The target was a DUF3558 domain-containing protein from Amycolatopsis; the sequence used may be a single domain of it. The binder was a minibinder of 65 residues.

Target sequence: MSSNPGSGADVFAGLNACQVVEQLTTGQGFGPGENISRRNECDATKDDFATYGLALDPVQGLTEFAAANDGEVSLSVNERNALQANIPTGGCAIAMEVGDHARAMVTVSMARYSQDSEACPNARAFAEKVEPLLPQSR

Starting binder sequence: EEEEEEEEEEEEEEELEKEFRDFRKRQLRLFTQHPGSIKIFMEIIKSDPEMAEEFKKYEEYKAKQ

Backbone model:
């Protein structure tokens, strides 16, 4: 007899954040994707330009993102519900809905402070490329 | 002498941008790791003396831009 609480609840089974990041940054001068935690979370850096990140969270959705942040803005990424937030130390996060308690969050941090205004536009463009690779919302 | 001072000032600004580039990358990772929470992320920065000092330096740098 086995207990499997949460088995089959990982909507990102078969989807690896570093594989996605590397696929979408290949040939553009980015370094390799780096796993930044034991979760499905990855970033890659293009020197003197930006760091792009992707976190695939199978247990927290947009409701949790909104509860953990202030001043987030609602938007759509390829018609998928999303929330955008500015990171106080620089950069932009866009969390895309995957389920009631599941999300994909992209991040962009510009290498230069003078380019910080480009963080959210770049994050939206990156999110648009990630979005087709995600499970359908719900 | 003016050209030399201008070149030295440009080199100093570039070094500061590089230092804050590394800072911003480390902070992006911290935000992601806690997970996606500005509230938790900022608490950690403020409670760690080294991070708090780096954050203070960054805020001062932004104010001069």
């Amino acid at each position: 007899m086995s207990s499997n609480p949460g088995s089959g609840a990982d909507v990102f089974a078969g989807l690896n954040a570093c594989q996605v990041v590397e696929q979408l940054t290949t040939g553009q001068g980015f370094g390799p994707g780096e796993n930044i935690s034991r979760r499905n979370e990855c970033d890659a850096t293009k020197d003197d330009f930006a760091t792009y990140g992707l976190a695939l969270d199978p247990v927290q959705g947009l409701t949790e993102f909104a509860a953990a942040n202030d001043g987030e803005v609602s938007l759509s990424v390829n018609e998928r519900n999303a929330l955008q937030a500015n990171i106080p130390t620089g950069g932009c996060a866009i969390a895309m809905e995957v389920g009631d308690h599941a999300r994909a969050m992209v991040t962009v941090s510009m290498a230069r402070y003078s380019q910080d205004s480009e963080a959210c536009p770049n994050a939206r463009a990156f999110a648009e490329k990630v979005e087709p690779l995600l499970p359908q919302s719900r | 002498e003016e050209e030399e001072e201008e070149e030295e000032e440009e080199e100093e600004e570039e070094e500061l941008e590089k230092e804050f580039r590394d800072f911003r990358k480390r902070q992006l990772r911290l935000f992601t790791q806690h997970p996606g929470s500005i509230k938790i992320f900022m608490e950690i920065i403020k409670s760690d003396p080294e991070m708090a000092e780096e954050f203070k330096k960054y805020e001062e740098y932004k104010a001069k831009q």

Every structure and every statement about binding given here was computed; nothing was measured in the laboratory.

The first variant was compared with the starting design, which served as the reference. It combined Y58R/E59K, two changes on helix 3. Should the binder carry them, its affinity for the target is predicted to fall. Y58 had rested against the target's T89. R58 kept that contact, bonded to the T89 backbone, reached Y113 and formed a salt bridge with the target's D116. E59 had only grazed the target's P88, and K59 held no steady contact. The gains at position 58 do not explain the result, and the reference stayed as it was.

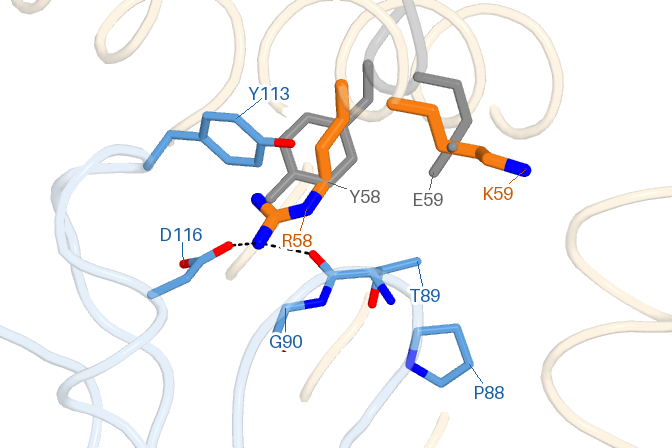
Close-up of Y58R/E59K, with the old side chains in gray, the new ones in orange and the target's residues, including T89, Y113 and D116, in blue. In every panel, a dashed line is a polar contact in that particular model; only those that persist from model to model count as bonds in the text.

The next variant was Q27E/G36Q, one change on helix 1 and one in the loop before helix 2. Probably, the pair leaves the binder binding the target less tightly, according to the prediction. E27 still lay against the target's T89 and added hydrogen bonds there, along with contacts to I87 and P88. G36 had bonded through its backbone to the target's N69; Q36 lost that bond and only brushed Q60 and A68. A plausible inference is that a larger side chain disturbed this tight loop. The reference was kept.

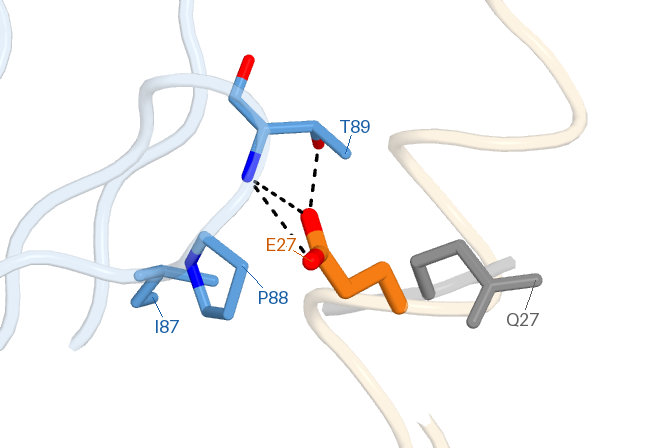
Close-up of Q27E with the target's I87, P88 and T89.

R29Y/K39L changed a positive residue on helix 1 and another on helix 2. Assessed by prediction, the binder falls far below the reference. R29 had formed salt bridges with the target's E34 and D43 and lain against I36. K39 had bridged to D70, bonded to the backbone of A67 and A68, and covered A68 and N69. The pose of the variant was too uncertain for its new contacts to be read. Neither replacement carries a positive charge, which may have left the target's acidic residues unanswered. Neither change was carried forward.

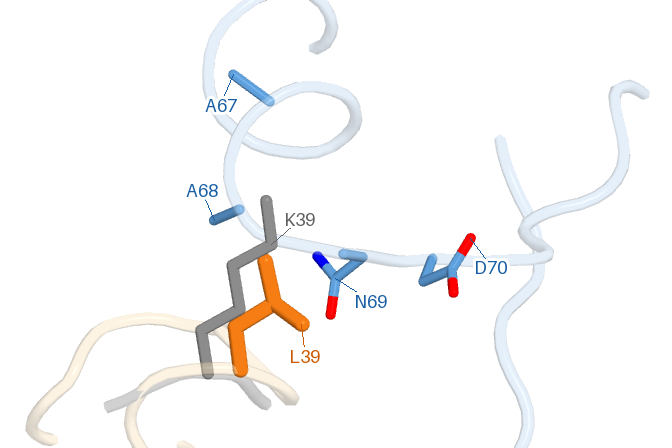
Close-up of K39L with the target's A67, A68, N69 and D70.

K25Y/L28N altered two positions on helix 1. The predicted affinity conferred by the pair trails that of the reference. K25 had made a hydrogen bond to the target's T45; Y25 lay against T51 instead. L28 had covered T51, T107 and S109, whereas N28 touched only S109 and bonded to T107. Asparagine is smaller and more polar than leucine, so it probably covered this surface less well. The variant also lost the salt bridge between the binder's E14 and the target's R112. The reference remained unchanged.

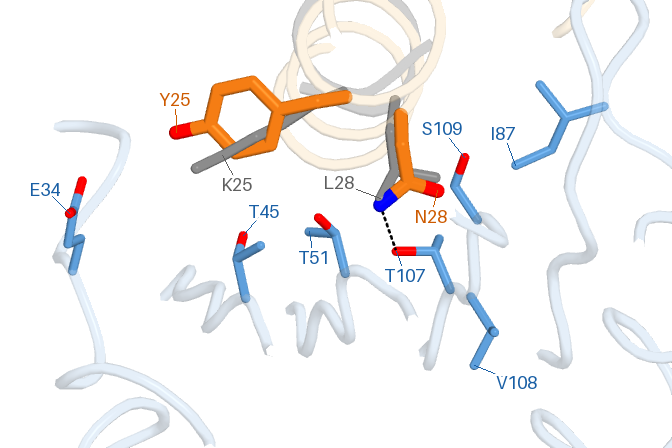
Close-up of K25Y/L28N with target residues including T45, T51, T107 and S109.

What was modeled next was F41V/F55Y, with one change on helix 2 and one on helix 3, and it appears to enhance binding to the target, by prediction. F41 had rested against the target's I87 and T89, and V41 made no steady contact with either. Y55 stayed against T89, as F55 had. The contacts do not account for the gain, and the two changes were never separated. Both were carried forward, and this variant became the reference.

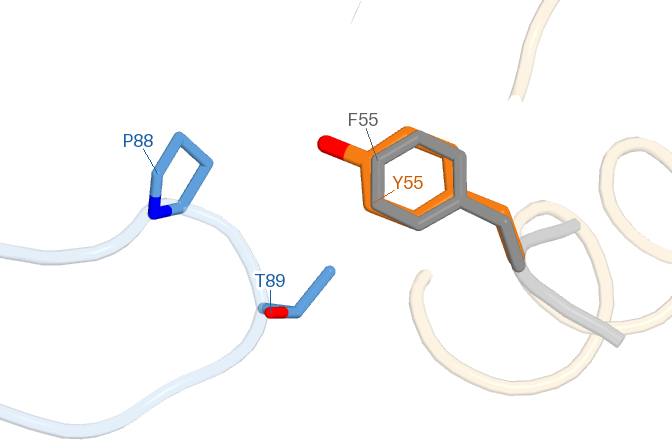
Close-up of F55Y with the target's P88 and T89.

E17D/R29I came next, both on helix 1. Should the binder carry these changes, its affinity is predicted to fall. E17 had grazed the target's A111, R112 and Y113; the shorter D17 settled against R112. I29 still touched I36 but lost both salt bridges that R29 had made with the target's E34 and D43. An uncharged isoleucine cannot replace them, which probably contributed. Salt bridges from the binder's E14 to R112 and from R21 to D47 also disappeared. The reference was retained.

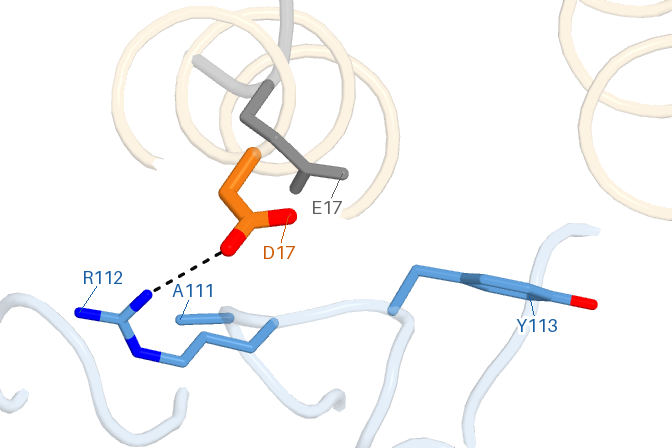
Close-up of E17D with the target's A111, R112 and Y113.

P35E/S37F changed two residues of the loop between helices 1 and 2. Probably, they leave the binder binding the target much less tightly, as predicted. E35 kept the backbone hydrogen bond to the target's R103 and the contact with R39, and gained Q60. S37 had bonded to the backbone of A68, while F37 simply lay against that residue. Nearby, I38 lost its backbone bond to N69 and K39 its bond to the A67 backbone. The bulk of phenylalanine may have shifted the loop. Neither change was kept.

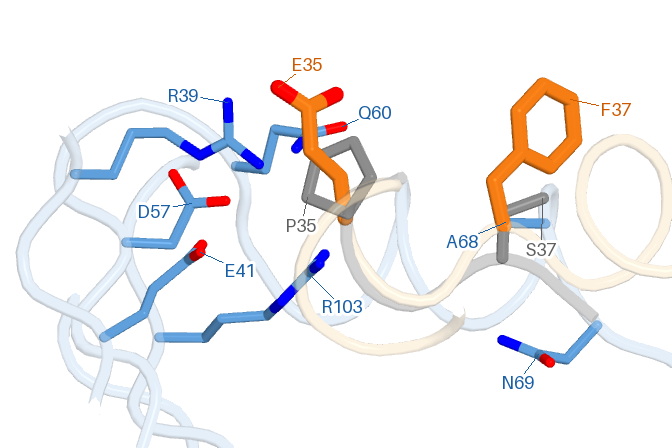
Close-up of P35E/S37F with target residues including R39, Q60, A68 and R103.

R24K/Y58E paired a change on helix 1 with one on helix 3. Assessed by prediction, the binder falls far short of the reference. R24 had bonded to the backbone of the target's M110 and A111 and covered R112 and Y113, while Y58 had rested against T89. The new pose was too uncertain to show what replaced these contacts. R58 had earlier reached the target's D116 from this position, so a negative E58 may have met repulsion there. The reference did not change.

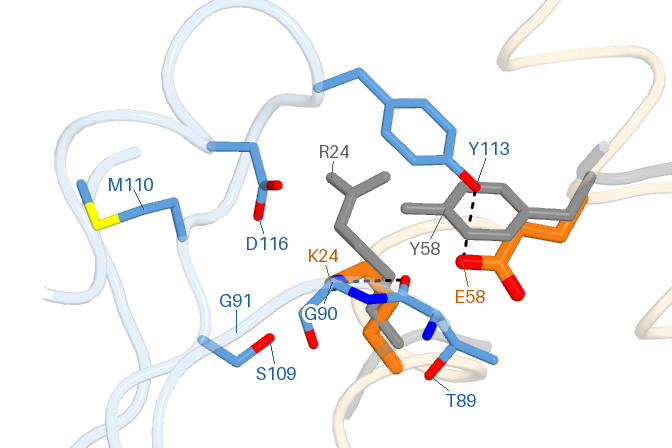
Close-up of R24K/Y58E with target residues including T89, M110, Y113 and D116.

F23Y/F31A altered two aromatic residues on helix 1. The predicted affinity conferred by these changes trails that of the reference. F23 had lain against the target's T89, but Y23 made no steady contact. F31 had filled a site formed by I87, A93, M105 and T107; A31 reached only I87. Alanine is probably too small to occupy that site. The binder's R24 gained a salt bridge with D116, while K25 lost its bond to T45. The reference was left in place.

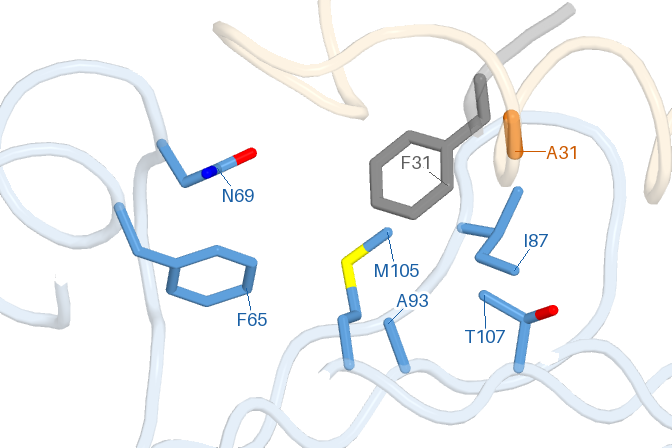
Close-up of F31A with target residues including F65, I87, A93, M105 and T107.

The model then took R21I/F23G, also on helix 1, and the pair appears to impair binding to the target severely, by prediction. I21 stayed against the target's A111 but lost R21's salt bridge with D47. G23 lost the contact that F23 had made with T89, as expected for a residue with no side chain. R24 gained a salt bridge with D116 but lost its bond to the A111 backbone. The two changes cannot be weighed separately, and neither was adopted.

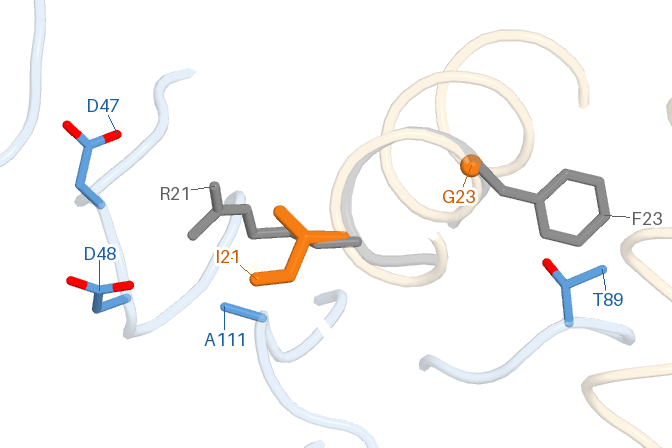
Close-up of R21I/F23G with the target's D47, D48, T89 and A111.

E14K/Y61H placed one change on helix 1 and one on helix 3. Should the binder carry them, its affinity is predicted to fall sharply. E14 had formed a salt bridge with the target's R112; K14 made no steady contact. Lysine and arginine are both positive, so repulsion is a likely contributor. H61 remained against the target's Y113, as Y61 had, and added a hydrogen bond. The reference was kept.

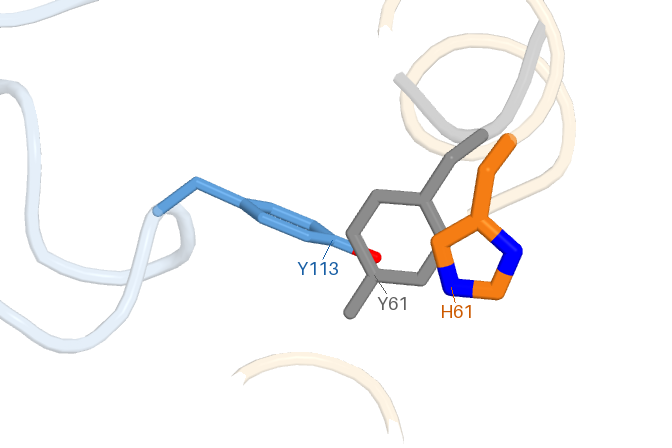
Close-up of Y61H with the target's Y113.

R21F/R24K changed two arginines on helix 1. Probably, the pair leaves the binder binding the target more tightly, as predicted. F21 gave up the salt bridge with the target's D47 and lay against T45, A50, M110 and A111. K24 kept the bond to the M110 backbone, lost contact with R112 and Y113, and gained T89 and a salt bridge with D116. The broader nonpolar contact of F21 may have helped, although the changes were not tested apart. Both were carried forward alongside V41 and Y55, forming the new reference.

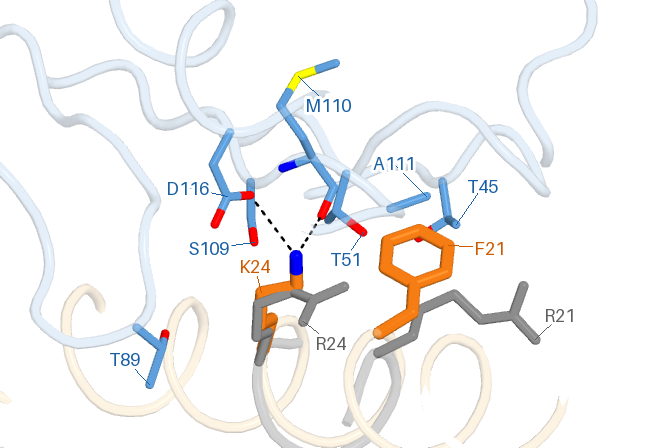
Close-up of R21F/R24K with target residues including T45, T89, M110, A111 and D116.

F21Y/G36D combined a change on helix 1 with one in the loop. Assessed by prediction, the binder falls far below the reference. Y21 held all of F21's contacts and added hydrogen bonds to the target's T51 and to the backbone of K46, A50 and T51. D36 lost G36's backbone bond to N69, as Q36 had before it. The loop is therefore the likelier source of the loss, though this was not isolated. Neither change was retained.

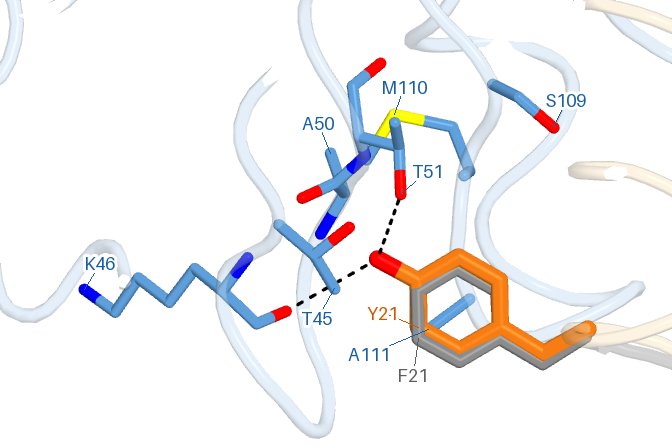
Close-up of F21Y with target residues including T45, K46, A50, T51 and M110.

F21S/S37L again touched helix 1 and the loop. The predicted affinity conferred by the pair trails that of the reference by a wide margin. S21 bonded to the backbone of the target's A111 and rested against that residue, but lost T45, A50 and M110. A small, polar serine probably cannot cover this patch. L37 merely grazed A68 and N69, just as S37 had. Elsewhere, K24 lost its contact with T89. The reference stood.

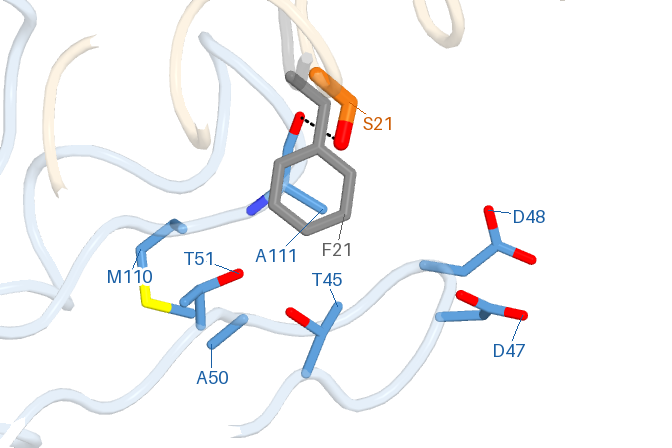
Close-up of F21S with target residues including T45, A50, M110 and A111.

What was modeled next was K24W/P35Q, on helix 1 and in the loop, and it appears to impair binding to the target severely, by prediction. W24 bonded to the T89 backbone and covered M110, R112, Y113 and D116. It lost K24's salt bridge with D116, which an uncharged tryptophan cannot form; this may have mattered. The binder's F21 also lost A50 and M110. Q35 kept the backbone bond to R103 and gained R39 and Q60. Both changes were dropped.

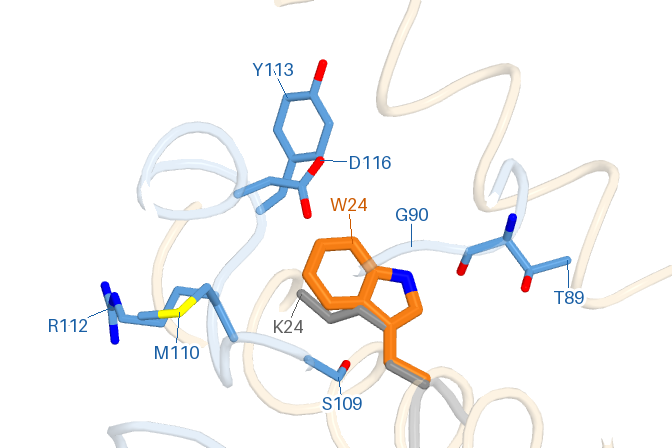
Close-up of K24W with target residues including T89, M110, R112, Y113 and D116.

F31W/Y61D joined a change on helix 1 to one on helix 3. Should the binder carry them, its affinity is predicted to fall steeply. W31 preserved all of F31's contacts, with F65, I87, A93, M105 and T107, and added a hydrogen bond to N69. D61 lay against the target's Y113, which Y61 had only grazed. These local contacts do not explain the loss. Farther along helix 1, E14 and E17 both lost their contacts with R112, which may have contributed. The reference was unchanged.

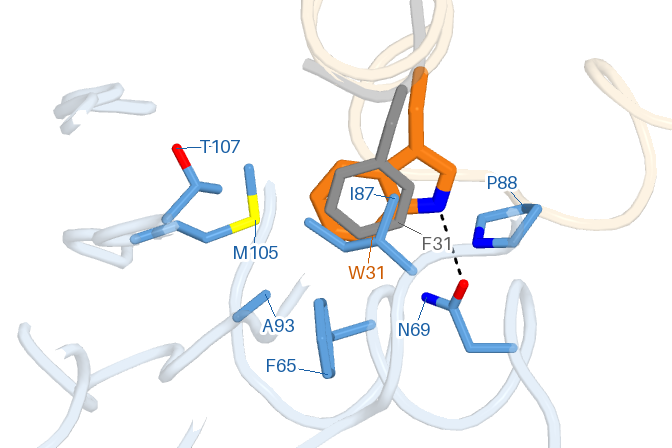
Close-up of F31W with target residues including F65, N69, I87, A93, M105 and T107.

The best design overall was therefore the one carrying R21F, R24K, F41V and F55Y, predicted to bind far more tightly than the starting design.

Final binder sequence: EEEEEEEEEEEEEEELEKEFFDFKKRQLRLFTQHPGSIKIVMEIIKSDPEMAEEYKKYEEYKAKQ

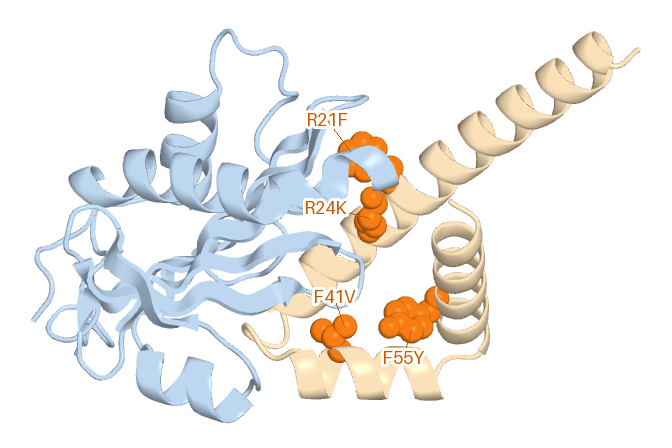
The whole final complex, with the target in pale blue, the binder in pale orange and the side chains that differ from the start as orange spheres.

Taken together, the predictions favor a binder whose first helix carries most of the interface. Position 21 suits a broad aromatic side chain against the target's T45, A50, M110 and A111; isoleucine and serine there appeared only in losing variants. Position 31 suits phenylalanine, since alanine left its site underfilled and tryptophan brought no predicted benefit, though each came with another change. Leucine at 28 and phenylalanine at 23 supply further nonpolar contact.

Charge should complement the target: a negative residue at 14 for R112, a positive one at 29 for E34 and D43, and lysine at 24 for D116. Lysine at 24 did well beside F21 but not with Y58E, so its value may depend on its partners. Valine at 41 and tyrosine at 55 were favored only as a pair.

In the loop, the predictions favor keeping P35, G36 and S37; every variant that altered one of them lost, always alongside another change. Also best avoided are a positive charge facing R112, a negative one near D116, and the assumption that added contacts mean tighter binding: several variants gained hydrogen bonds and were still predicted to be weaker.